Engineer: The target is an acyl-CoA synthetase from Psychromonas, possibly a single domain of it: MKKLTTLAAALLISTGALASTQVVHSEKNFNTDAFTDKAQAYEAGFAYVDNLENLSDAQLRQKLLIITQSPANNIEIDNSKVSVQEFAQQRGEIVYRAVVDVDYHFSTIKSDNH

The starting design is a 68-residue minibinder: SIDYSRYSLEQLEEWRFYIYDWIQEIREELRQRAGDDGEDYRDLRILFNIYRQRYNDIEREIRRRRAQ

Predicted complex (target, then binder):
């Protein structure tokens, strides 16, 4: 079963910093394991959200796979959404997995010292 | 590759400290997940390697400037 690995590609322009910092807005999605019961998929998705909300800054940085030129800090989840995908693993075998979509932001340093 | 010559020495020294700490945090997580062959473990190994490369690039630039 493939786990959630989509890295966020969106960069939103921020002007909250003078010369040295910027706020980056991004998104990532996560898939749960698949279940034969749709309600179990939703339960797994919401448990995933609860877990994300309990992560430390270090754990969250790792989970979101934040990769930047300068260090990233002040990581915050802005929104999360759980949806469920239905798919057939084989003819006659329908399963469900939750997709957790997370919007987040963090602070990093601009390269405008030149 | 990243051009760290655009940053001040003070910034680079601060960033080296933070990235070193983050590398140690990832190493501990990898230890706790030893034997895990899932996608999350592979993603952590990739992240570890990227942060190590960032550390090395920053260290190289710091040494270059101190040699002037």
């Amino acid at each position: 079963m493939k786990k959630l690995t989509t890295l966020a590609a969106a960069l939103l322009i921020s002007t909250g910093a003078l010369a040295s910092t910027q706020v980056v807005h991004s998104e990532k999605n996560f898939n749960t394991d698949a279940f034969t019961d749709k309600a179990q998929a939703y339960e797994a998705g919401f448990a995933y959200v609860d877990n994300l909300e309990n992560l430390s800054d270090a754990q969250l940085r790792q989970k979101l796979l934040i990769i930047t030129q300068s260090p990233a800090n002040n990581i915050e989840i802005d929104n999360s959404k759980v949806s469920v995908q239905e798919f057939a693993q084989q003819r006659g075998e329908i399963v469900y997995r939750a997709v957790v979509d997370v919007d987040y932001h963090f602070s990093t340093i601009k390269s405008d010292n030149h | 590759s990243i051009d760290y010559s655009r940053y001040s020495l003070e910034q680079l020294e601060e960033w080296r400290f933070y990235i070193y700490d983050w590398i140690q945090e990832i190493r501990e997580e990898l230890r706790q997940r030893a034997g895990d062959d899932g996608e999350d473990y592979r993603d952590l190994r990739i992240l570890f390697n990227i942060y190590r490369q960032r550390y090395n690039d920053i260290e190289r630039e710091i040494r270059r400037r101190r040699a002037q």

Where do they meet?

Analyst: The binder's two helices lie mainly against the target stretch from Arg61 to Ala72, which mixes polar side chains with the nonpolar Leu65, Ile67 and Pro71. All structures and binding effects here are computed estimates, with no experimental test behind them.

Engineer: What happens with leucine in place of the binder's Arg6 and glycine in place of its Arg54?

Analyst: Arg6 grazes the target's C-terminal tail, and Arg54 hydrogen-bonds to the backbone of target Thr68. The variant is predicted to be deleterious, and no reliable binding pose emerges. Glycine cannot make that side-chain bond and may also loosen the second helix.

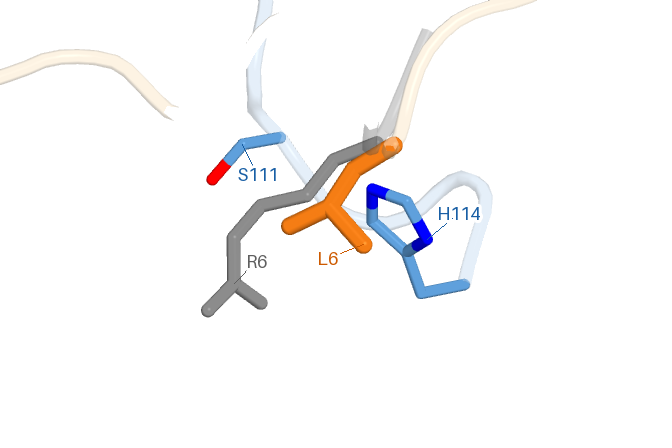
Leucine (orange) in place of Arg6 (gray), overlaid on the parent pose, with target Ser111 and His114 in blue. In every panel, a dashed line is a polar contact in that particular model; only those that persist from model to model count as bonds in the text.

Engineer: And tryptophan in place of Ile2, with methionine in place of Ile50?

Analyst: Ile2 rests on target Gln69, and Ile50 on target Ile67. This pair underperforms in silico. Its placement is uncertain, but the bulkier ring or the more flexible methionine may fit less well.

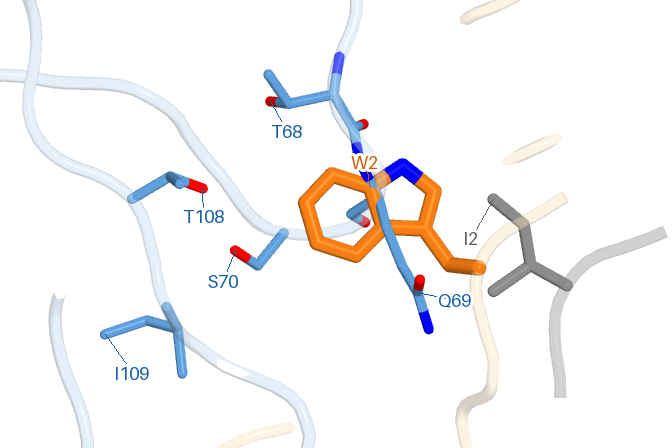
Tryptophan in place of Ile2, overlaid on the parent pose near target Thr68, Gln69 and Ser70.

Engineer: What about tyrosine in place of Trp22 and serine in place of Ile26?

Analyst: Trp22 lies against target Arg61, Pro71 and Ala72, while Ile26 meets target Gln62. The variant is inferior by the score and has no dependable pose. Both side chains shrink, plausibly giving up nonpolar contact with nothing to compensate.

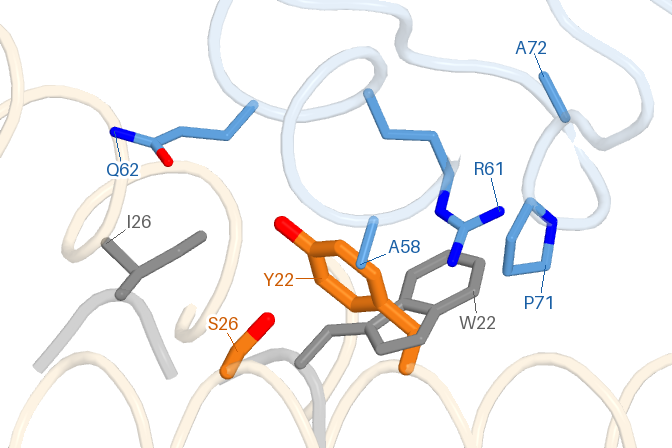
Tyrosine in place of Trp22 and serine in place of Ile26, with target Arg61, Gln62, Pro71 and Ala72.

Engineer: Threonine in place of Ile2, with methionine in place of Leu44?

Analyst: The original residues touch target Gln69 and Gln62, respectively. These mutations are predicted to be deleterious together. With no trustworthy pose, the contacts cannot say why.

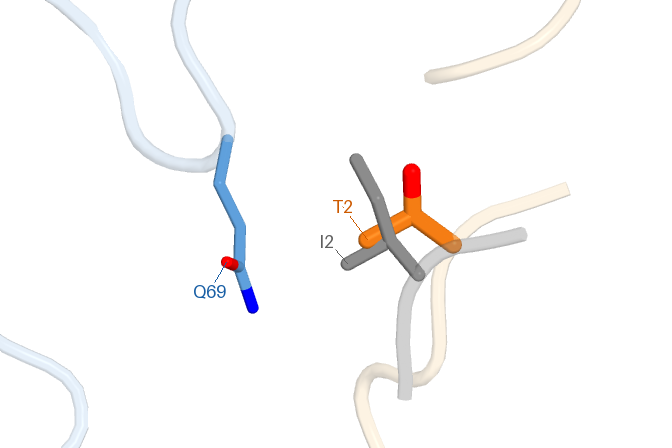
Threonine in place of Ile2, overlaid on the parent pose beside target Gln69.

Engineer: How about tryptophan in place of Tyr18 and glutamine in place of Trp22?

Analyst: Tyr18 has no consistent partner, while Trp22 covers target Arg61, Pro71 and Ala72. The variant is far superior by the score and becomes the parent sequence, on which further mutations build.

In a shifted pose, Trp18 spans target Thr21, Pro71 to Asn73, and Ser107 to Ile109. Gln22 still touches target Arg61 and hydrogen-bonds to target Asn73 and the Ala72 backbone. Binder Tyr4 and Tyr7 lose their hydrogen bonds to target Gln69, but Tyr7 reaches target Pro71, and binder Gln11 engages target Ile109 and Lys110. The broad indole probably bridges the target's loop and strands while glutamine satisfies the polar edge, though neither mutation can be credited alone.

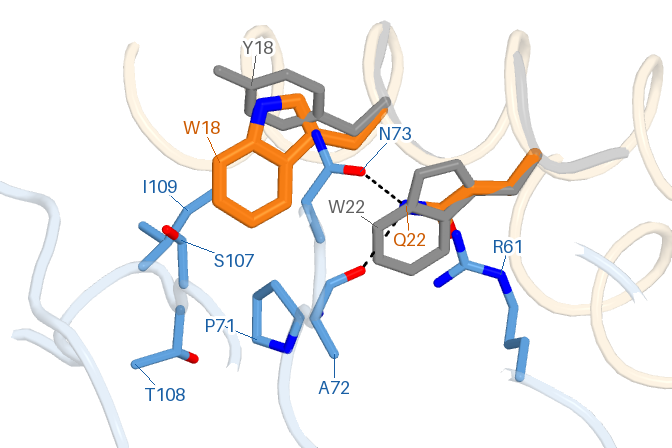
Tryptophan in place of Tyr18 and glutamine in place of Trp22, with the old binder overlaid on the new pose near target Arg61, Pro71, Asn73 and Ile109.

Engineer: From that parent, what of valine in place of Arg6 and glutamine in place of Trp18?

Analyst: Arg6 now hydrogen-bonds to target Ser111 and, backbone to backbone, Asp112. Trp18 bridges the loop and strands. The variant underperforms badly in silico. Val6 only brushes the target's tail, and Gln18 keeps just target Pro71 and a hydrogen bond to Asn73. The pose shifts, perhaps because a slim amide cannot cover the indole's patch.

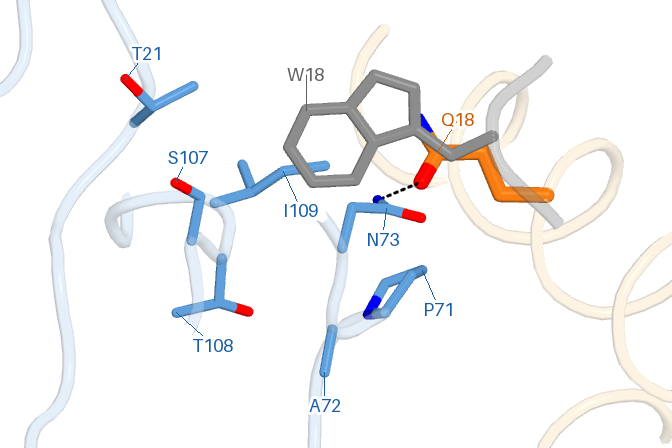
Glutamine in place of Trp18, with target Thr21, Pro71, Asn73 and Ile109.

Engineer: Tryptophan in place of Tyr7, plus isoleucine in place of Leu47?

Analyst: Tyr7 sits against target Pro71 and Ser111, and Leu47 against target Arg61, Gln62 and Ile66. The combination is predicted to be strongly deleterious, leaving the pose unresolved. Tryptophan may be too bulky here, and isoleucine's branch near the backbone may suit the helix less well.

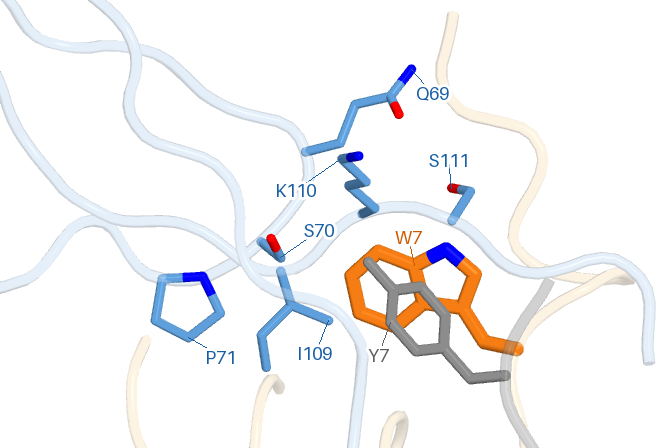
Tryptophan in place of Tyr7, with target Pro71, Ile109 and Ser111.

Engineer: What does tyrosine in place of Glu25 do alongside leucine in place of Arg33?

Analyst: Glu25 lies near the similarly charged target Asp57, and Arg33 skims target Gln59. By the score, the variant is far inferior. Neither new residue makes a lasting contact, the binder shifts, and its Asp40 loses a salt bridge to target Lys63. Removing a likely repulsion ought to help, so the local contacts do not explain the result.

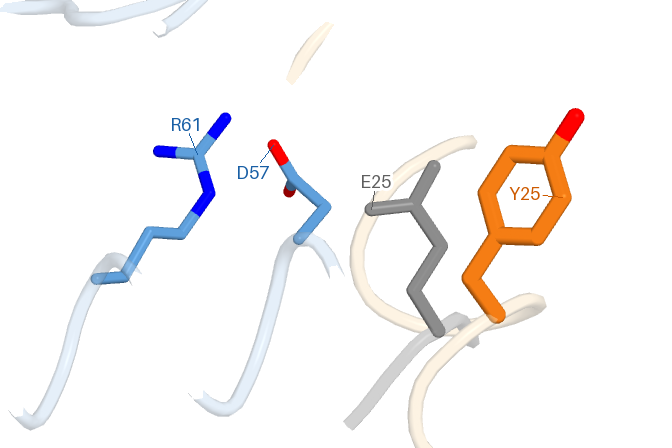
Tyrosine in place of Glu25, with target Asp57 and Arg61.

Engineer: And asparagine in place of Trp15, with glutamine in place of Glu29?

Analyst: Trp15 covers target Ser70 and Pro71. Glu29 hydrogen-bonds to target Ser56 and touches Ala58 and Gln59. The predicted effect is severely deleterious, with no convincing pose. Losing the ring against proline could be responsible, as could losing a negative charge near the start of a target helix, where such charges are often favorable.

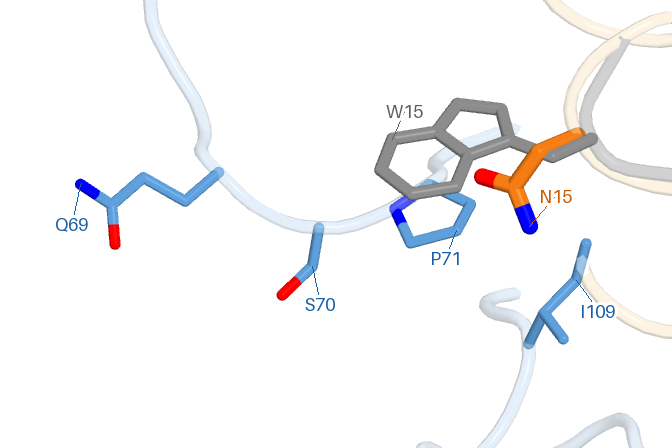
Asparagine in place of Trp15, overlaid on the parent pose near target Ser70 and Pro71.

Engineer: Tyrosine in place of Trp18, with arginine in place of Gln22?

Analyst: Trp18 occupies the patch around target Pro71 and Ile109, and Gln22 bonds to target Ala72 and Asn73. This variant underperforms by a wide margin in silico. The pose shifts, with Tyr18 lying along target Thr68 to Pro71, off the strands, and Arg22 near target Arg61. The lost bridge and the repulsion between arginines probably outweigh tyrosine's new hydrogen bonds.

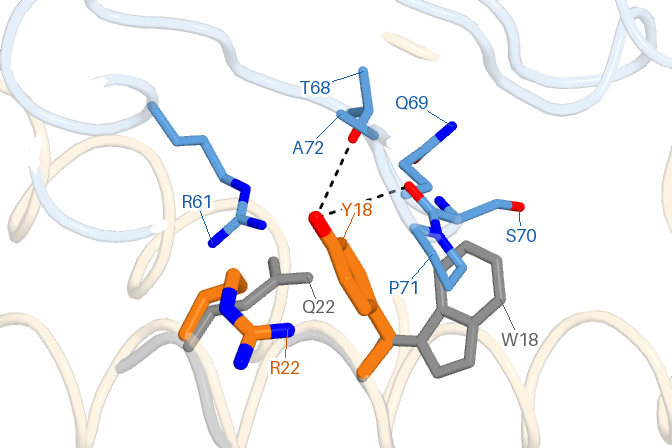
Tyrosine in place of Trp18 and arginine in place of Gln22, with the old binder overlaid on the new pose near target Arg61 and Thr68 to Ala72.

Engineer: How do histidine in place of Arg6 and leucine in place of Tyr7 fare?

Analyst: Arg6 bonds to target Ser111 and Asp112, while Tyr7 contacts target Pro71 and Ser111. Together they are predicted to be highly deleterious. The binder cannot be placed reliably, possibly because shorter side chains weaken its loop's hold on the target's tail.

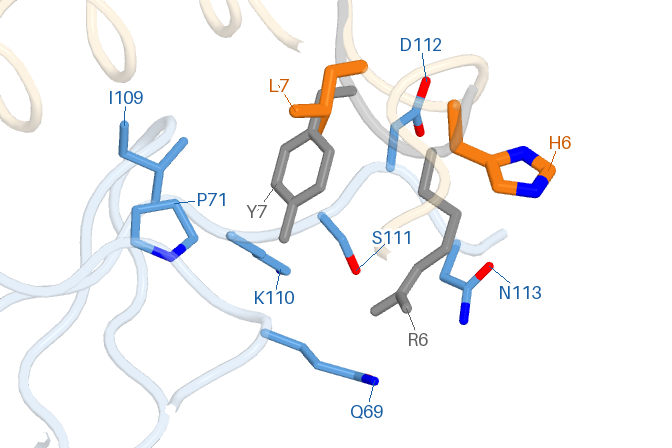
Histidine in place of Arg6 and leucine in place of Tyr7, overlaid on the parent pose near target Pro71, Ser111 and Asp112.

Engineer: What about tryptophan in place of Gln11 and threonine in place of Leu44?

Analyst: Gln11 touches target Ile109 and hydrogen-bonds to the Lys110 backbone. Leu44 rests on target Ala58, Gln59 and Gln62. The result is greatly inferior by the score, and its pose is uncertain. Tryptophan may crowd the backbone that glutamine bonds to, while threonine offers less nonpolar surface and favors helices less.

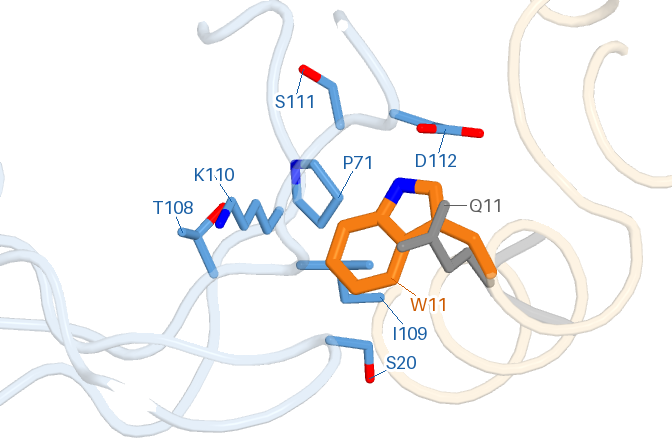
Tryptophan in place of Gln11, overlaid on the parent pose near target Ser20, Ile109 and Lys110.

Engineer: Phenylalanine in place of Leu47, with leucine in place of Ile50?

Analyst: Leu47 meets target Arg61, Gln62 and Ile66, and Ile50 just grazes that isoleucine. The variant outperforms the parent sequence in silico, so both mutations carry forward.

Phe47 lies across target Gln62, Leu65, Ile66 and Ile67, whereas Leu50 only brushes target Thr68. Binder Tyr51 gains contact with Thr68 and a hydrogen bond to the target's Ile66 backbone, although the salt bridge to target Lys63 is lost. The ring's coverage of a nonpolar patch is a likely reason, but its effect is not separated from that of Leu50.

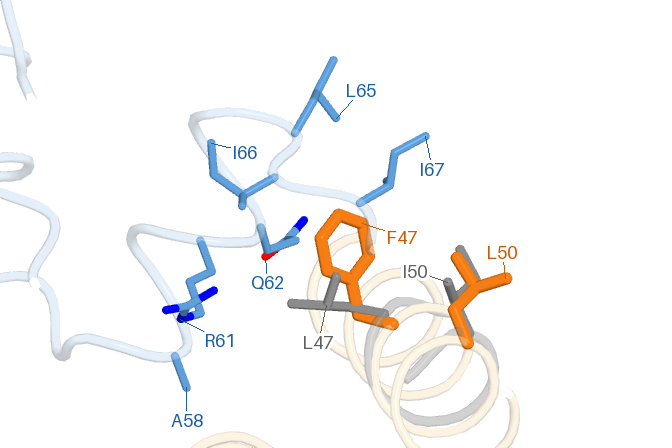
Phenylalanine in place of Leu47 and leucine in place of Ile50, with target Gln62, Leu65, Ile66 and Ile67.

Engineer: On that background, what of tryptophan in place of Tyr7 and glutamine in place of Glu29?

Analyst: Tyr7 now nestles against target Pro71, Ile109 and Ser111, and Glu29 hydrogen-bonds to target Ser56 and Gln59. The pair is predicted to be strongly deleterious, without a credible pose. Extra bulk or lost charge could each matter, as neither mutation appears alone.

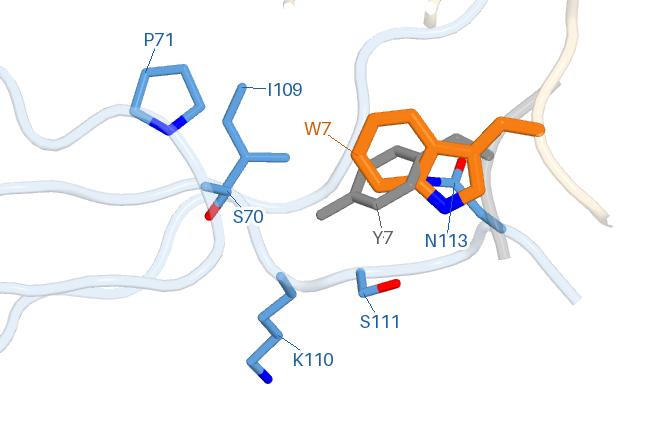
Tryptophan in place of Tyr7, with target Pro71, Ile109, Ser111 and Asn113.

Engineer: And tryptophan in place of Tyr7 with asparagine in place of Asp43?

Analyst: Tyr7 has those same partners, and Asp43 leans on target Gln62. In silico, the variant underperforms heavily. Asn43 bonds to the target's Gln62 backbone and touches Leu65, but Trp7 merely skims target Gln69. In the shifted pose, binder Gln11 loses target Ser20, Ile109 and Lys110, suggesting that the larger ring does not fit where tyrosine sits.

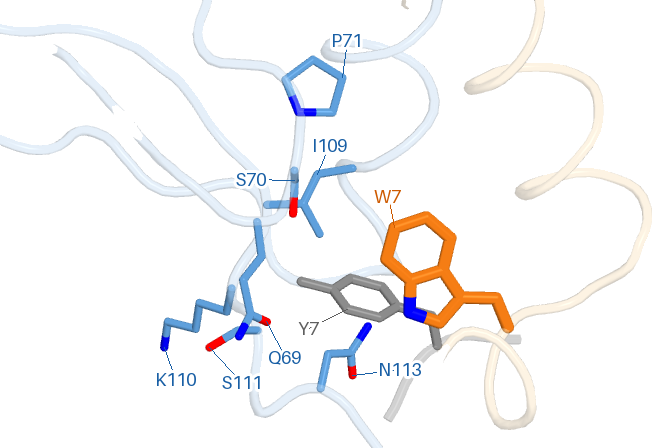
Tryptophan in place of Tyr7, with target Gln69, Pro71, Ile109 and Lys110.

Engineer: What about aspartate in place of Glu29 and methionine in place of Phe47?

Analyst: Glu29 bonds to target Ser56 and Gln59, while Phe47 covers target Gln62 and Leu65 to Ile67. The variant is far inferior by the score, with no well-defined pose. Aspartate keeps the charge but may lack the reach, and methionine lacks the ring's flat surface.

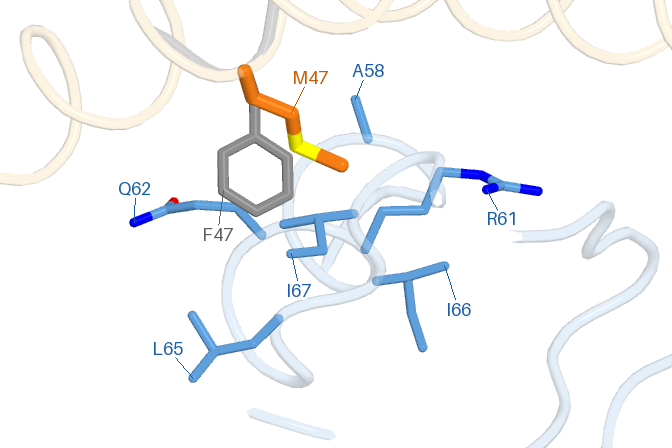
Methionine in place of Phe47, overlaid on the parent pose near target Gln62, Leu65, Ile66 and Ile67.

Engineer: Which design comes out best overall?

Analyst: The one with tryptophan in place of Tyr18, glutamine in place of Trp22, phenylalanine in place of Leu47 and leucine in place of Ile50. It is far superior to the start by the score, and its interface is predicted with confidence: SIDYSRYSLEQLEEWRFWIYDQIQEIREELRQRAGDDGEDYRDLRIFFNLYRQRYNDIEREIRRRRAQ

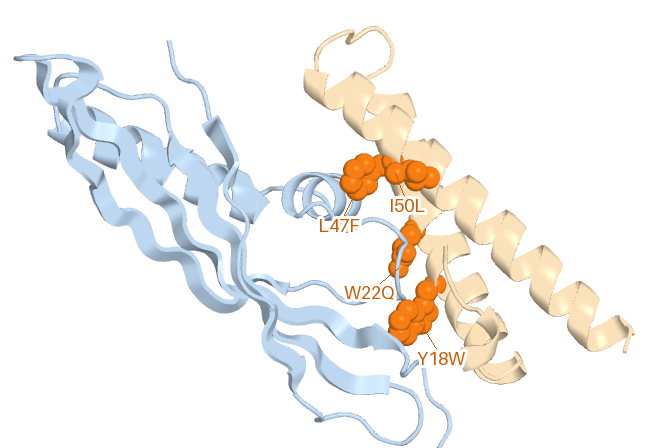
The whole final complex, with the target pale blue, the binder pale orange and side chains that differ from the start as orange spheres.

Engineer: So what does this target want from a binder?

Analyst: The mutations come in pairs, so individual preferences are inferences. The predictions favor tryptophan at binder position 18, bridging target Pro71 and the strand around Ile109, with a neutral amide at 22 for target Ala72 and Asn73. They also favor phenylalanine at 47 over target Leu65 to Ile67, accompanied by leucine at 50.

Around that core, they favor keeping the binder's Tyr7 and Trp15 against target Pro71, its Gln11 and Arg54 bonded to the target backbone, and its Glu29 reaching target Ser56 and Gln59. They argue against tryptophan at binder positions 7 or 11, smaller side chains at 15 or 18, a shortened or uncharged residue at 29, and a positive charge at 22 beside target Arg61.